# Shaping a minibinder for a nucleoside phosphorylase

An asparagine on one strand of the target sits between two helices of the starting binder, with four binder side chains gathered around it. The target is pyrimidine/purine nucleoside phosphorylase from Nitrosomonadales, and the minibinder has 82 residues.

Target sequence: MSQFDNVSVVKKANVFFDGKCVSHSVLFPDGTRKTVGVIMPGSQLTFNIDAPELMEITSGTCQVKIAGDTAAKTYTAGMQFNVAANSSFEIHAQDAVNYVCSFG

Starting binder: MSSEEIRREVRTLLAQMEAYARQGNRAAAEAAGERLNELFKRARERVARLPESPEGRREREALLESMRAIVRAQKEYLGYDH

That asparagine is N48. Each variant is built on, and compared with, the incumbent, meaning the best design so far. All structures are modelled, and every effect comes from comparing predicted interfaces, not from measurement.

## Helices 2 and 3

Is the interaction with the target likely to be reinforced by R35K/L78A? Yes, likely reinforced, and this variant becomes the incumbent. Binder position 35, on helix 2, has no steady target contact either way. On helix 3, L78 grazes target F16 and F17, whereas alanine grazes only F17. Elsewhere, binder R26 gains a salt bridge to target D18, and binder H82 leaves F16. The salt bridge may help, but neither substitution can be credited alone.

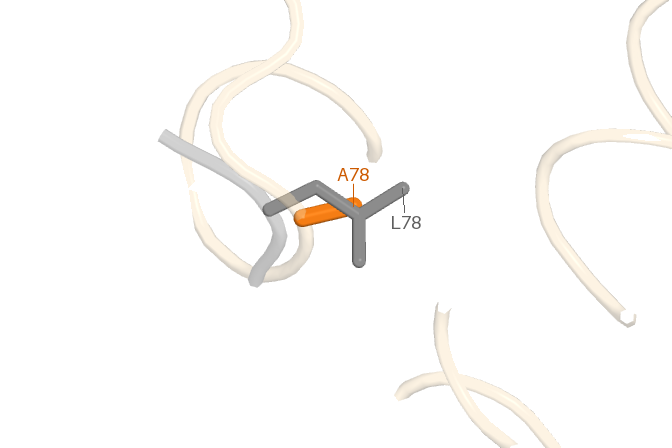
L78A, with no target residue near enough to draw; close-ups show old side chains in gray, new ones in orange and target residues in blue. Dashes in these pictures mark polar contacts in a single prediction; some don't hold up in repeat predictions, and the text doesn't count them.

Does R44V/I70L make this a weaker or a stronger binder? Much weaker, by prediction, so the incumbent stays. R44, on helix 2, lies against target A67 and hydrogen-bonds to target S87, while I70, on helix 3, only brushes N48. The variant cannot be placed reliably on the target. Valine lacks arginine's reach and hydrogen bonding, but the two substitutions cannot be separated.

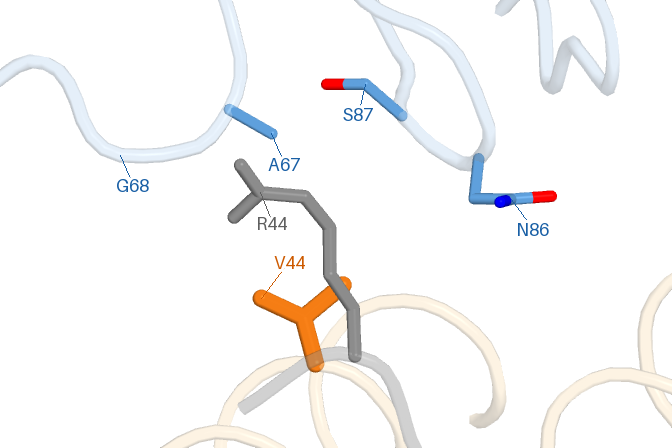
R44V, laid onto the earlier design's pose, with target A67, G68, N86 and S87.

Does L64D improve predicted binding, or is it a liability? It is a large liability and is dropped. L64, on helix 3, rests on target N86, which aspartate scarcely reaches. Binder R44 gains a hydrogen bond to the N86 backbone, but the R26 salt bridge disappears. A short, charged side chain probably covers this spot poorly.

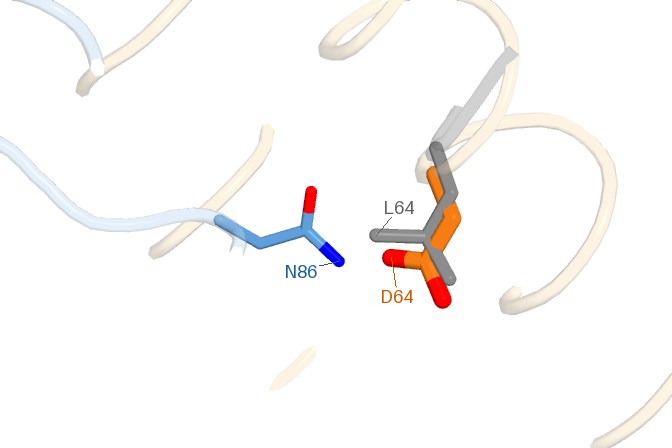
L64D beside target N86.

## The binder's tail

How would you describe the impact of D81S on binding? Negligible, most likely, and D81 is kept. Aspartate and serine both lie against target F16 from the binder's C-terminal loop, suggesting that this contact does not need a charge.

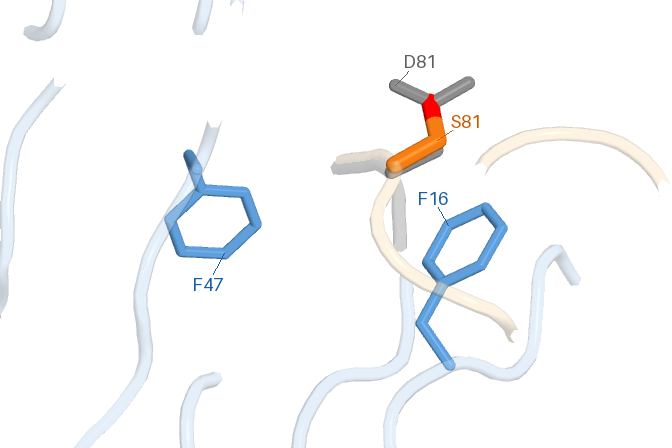
D81S with target F16 and F47.

## Around target N48 and N86

Is F40L/R44K likely to reinforce the interaction? No, it is predicted to undermine it severely, and the incumbent stands. On helix 2, F40 spans target N48, N86, S87 and S88, with R44 alongside on A67 and S87. The variant has no dependable binding position. It preserves hydrophobicity and charge but gives up both a flat ring and a guanidinium group, and either loss could matter.

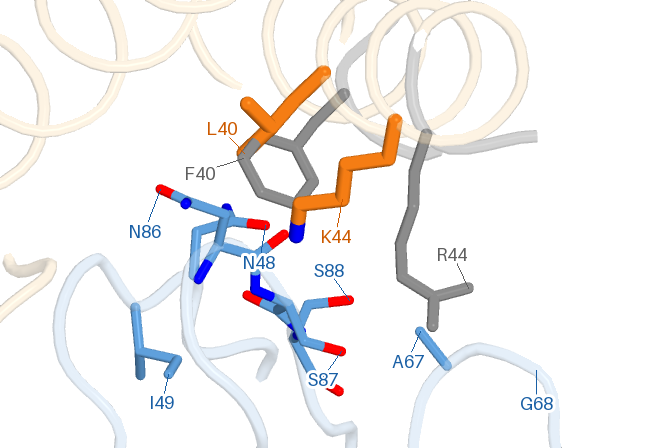
F40L/R44K with target N48, I49, A67, G68, N86, S87 and S88.

Would M67H weaken the binder or strengthen it? It is predicted to weaken it greatly and is set aside. Binder M67, on helix 3, packs against target N86. Histidine also reaches N48 and S87 and hydrogen-bonds to the backbones of I49 and S87. The binder shifts and gains polar contacts elsewhere, but F40 comes off N48 and N86, and the R26 salt bridge breaks. The new bonds apparently cannot repay that disruption.

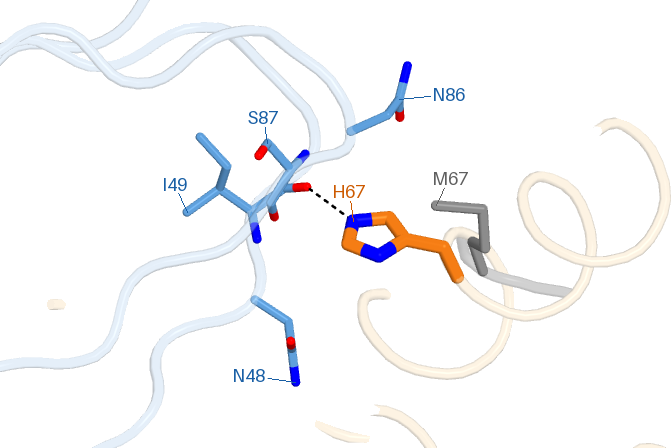
M67H with target N48, I49, N86 and S87.

Is F40N an improvement or a liability? A serious liability for predicted binding, so F40 stays. Asparagine touches and hydrogen-bonds to target N48, but gives up the ring's contacts with N86, S87 and S88. Although this patch is polar, broad coverage seems to suit it better than an added hydrogen bond.

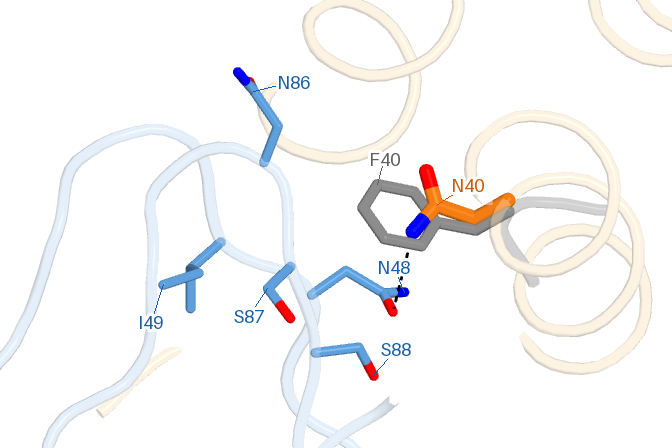
F40N with target N48, I49, N86, S87 and S88.

What impact does V71M have on binding? Strongly negative, most likely, and the incumbent holds. V71, on helix 3, sits against target N48 and I49. Methionine keeps both contacts and extends to D50 in the adjoining loop. The longer chain may crowd the site or bring nonpolar bulk too near a carboxylate.

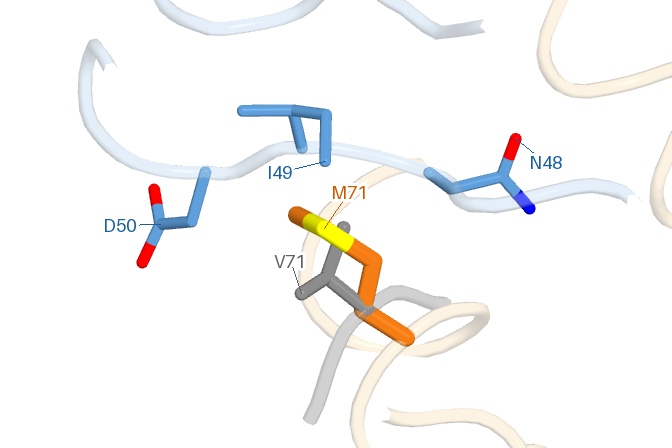
V71M with target N48, I49 and D50.

Is the interaction likely to be reinforced by F40L alone? No, likely badly undermined, and it is discarded. Without the ring across target N48 and N86 to S88, no reliable placement emerges. This substitution is therefore enough to account for the F40L/R44K result, leaving lysine's own effect unknown.

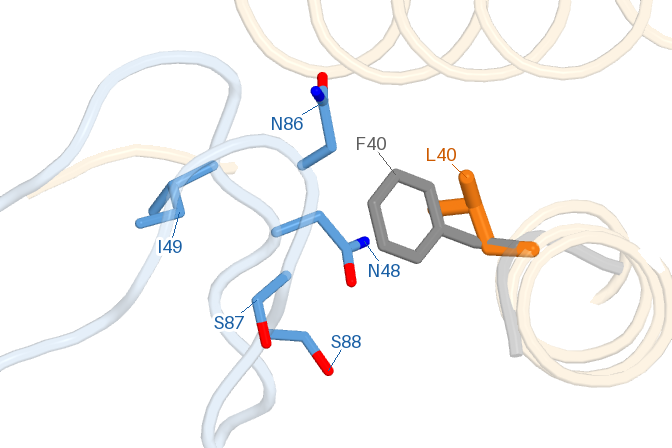
F40L with target N48, I49, N86, S87 and S88.

Does L64A give a weaker or a stronger binder? A far weaker one, as modelled, so L64 remains. Alanine loses leucine's contact with target N86, and binder R44 again bonds to the N86 backbone instead. Since uncharged alanine fares poorly just as aspartate does, lost packing is the likelier shared cause.

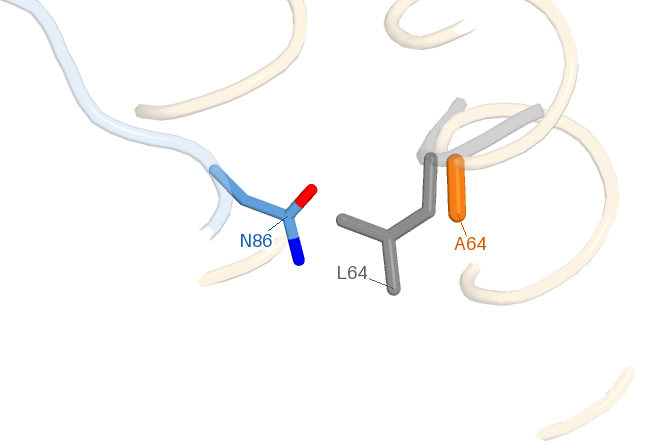
L64A beside target N86.

## Near target F17

Does Y80Q help binding, or is it a liability? It improves predicted binding and joins the incumbent. In the binder's C-terminal loop, tyrosine and glutamine both rest on target F17. The contacts do not explain the gain, though an aromatic partner for F17 appears unnecessary at this position.

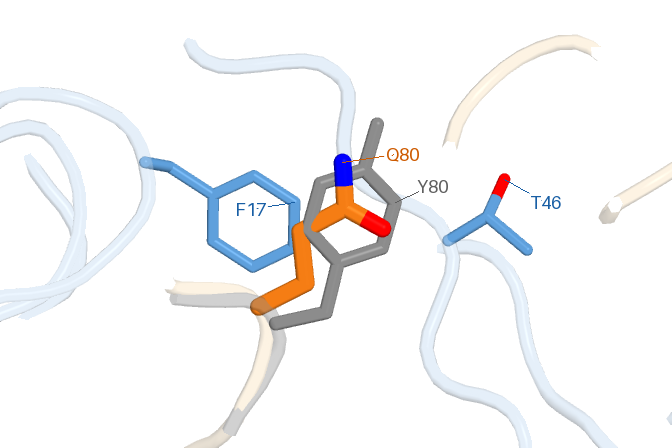
Y80Q with target F17 and T46.

## Along helix 2

How does R44L affect binding? Negatively, most likely, and R44 is retained. Leucine touches target S87 but loses arginine's hydrogen bond to it and the contact with A67. Binder F40 also slips off N86. A long side chain with a polar tip seems better suited to this edge.

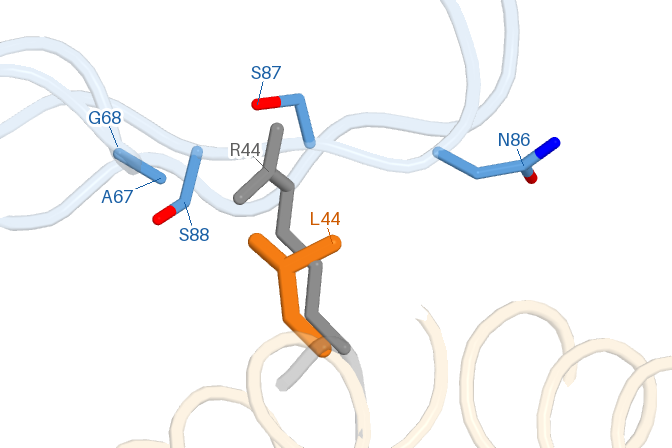
R44L with target A67, G68, N86, S87 and S88.

Is G33S likely to reinforce the interaction? Yes, likely reinforced, and the variant becomes the incumbent. Neither glycine nor serine holds a steady contact with the target, so contacts offer no explanation. Replacing a flexible glycine might steady helix 2.

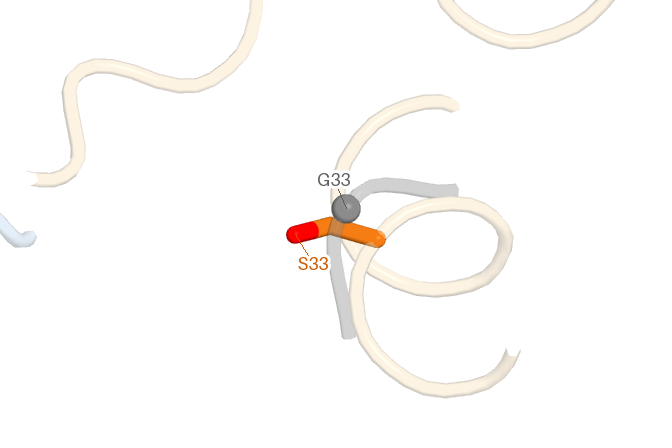
G33S, with no target residue near enough to draw.

## Facing the target's N48 strand

Does V71L weaken or strengthen the binder? It is predicted to weaken it sharply, so V71 stays. Like methionine, leucine keeps valine's contacts with target N48 and I49 and adds D50. Both longer side chains fare poorly, which suggests a space sized for valine.

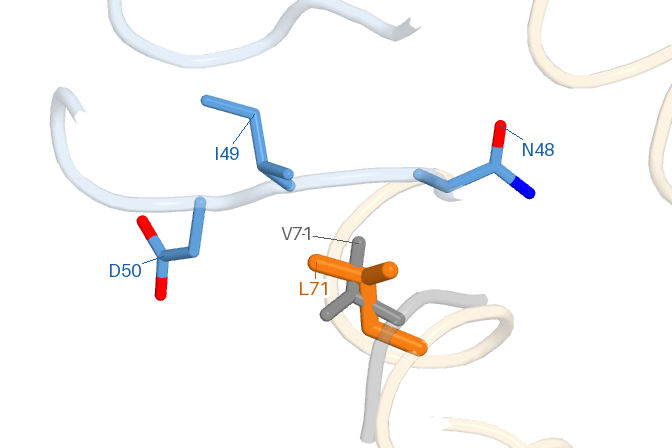
V71L with target N48, I49 and D50.

Does F40I/Q80Y improve binding, or is it a liability? It is a major predicted liability and is not carried forward. The incumbent has F40 over target N48 and N86 to S88, and Q80 on F17, while the variant cannot be positioned with confidence. Earlier designs bearing Y80 could be, which casts suspicion on losing F40, though isoleucine is not tested alone.

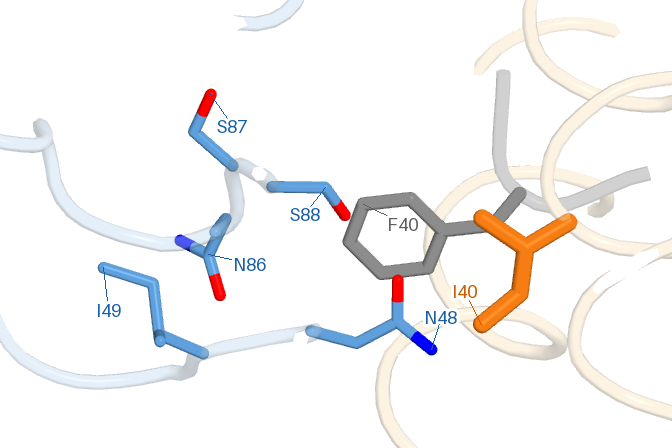
F40I with target N48, I49, N86, S87 and S88.

How would you describe the impact of N37R on binding? Strongly negative, most likely, leaving the incumbent in place. N37, on helix 2, touches target T46 and hydrogen-bonds to N48. Arginine stays on T46 and bonds to its backbone, but the N48 bond is lost and binder F40 leaves S88. The short amide probably pairs with N48 without disturbing the neighboring ring.

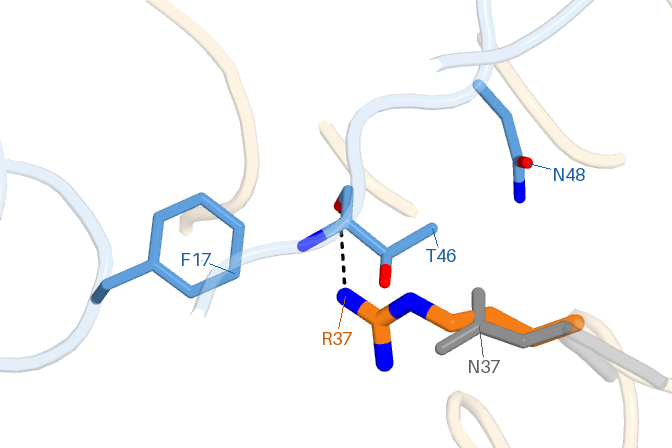
N37R with target F17, T46 and N48.

## The overall best design

The best design carries G33S/R35K/L78A/Y80Q. Its modelled interface is confident, and it is predicted to bind far better than the starting binder.

Its sequence: MSSEEIRREVRTLLAQMEAYARQGNRAAAEAASEKLNELFKRARERVARLPESPEGRREREALLESMRAIVRAQKEYAGQDH

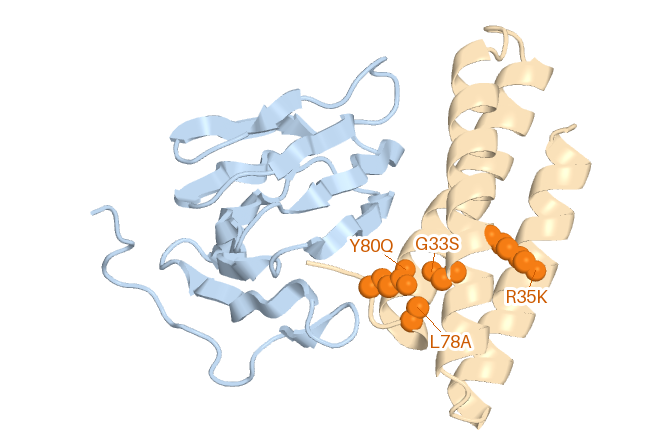
The whole final complex, with the target in pale blue, the binder in pale orange and side chains that differ from the start as orange spheres.

## What this target wants from a binder

The predictions favor close packing around target N48 and the N86 to S88 strand. On the binder, that means phenylalanine at 40 for broad coverage, a short amide at 37 to pair with N48, and arginine at 44 to reach A67 and bond to S87. Helix 3 does best with leucine at 64 and methionine at 67 against N86, and compact valine at 71 against N48 and I49.

Binder Q74 also hydrogen-bonds to N48, and binder H82 bonds to target S23, T35, E53 and Y99, but neither position is varied, so their importance is untested.

The predicted gains come from the margins: serine at 33, glutamine at 80, and lysine at 35 together with alanine at 78. Position 81 accepts aspartate or serine. The predictions argue against removing the ring at 40, shortening 64, lengthening 37 or 71, putting leucine at 44, or adding hydrogen bonds at 67 that displace F40.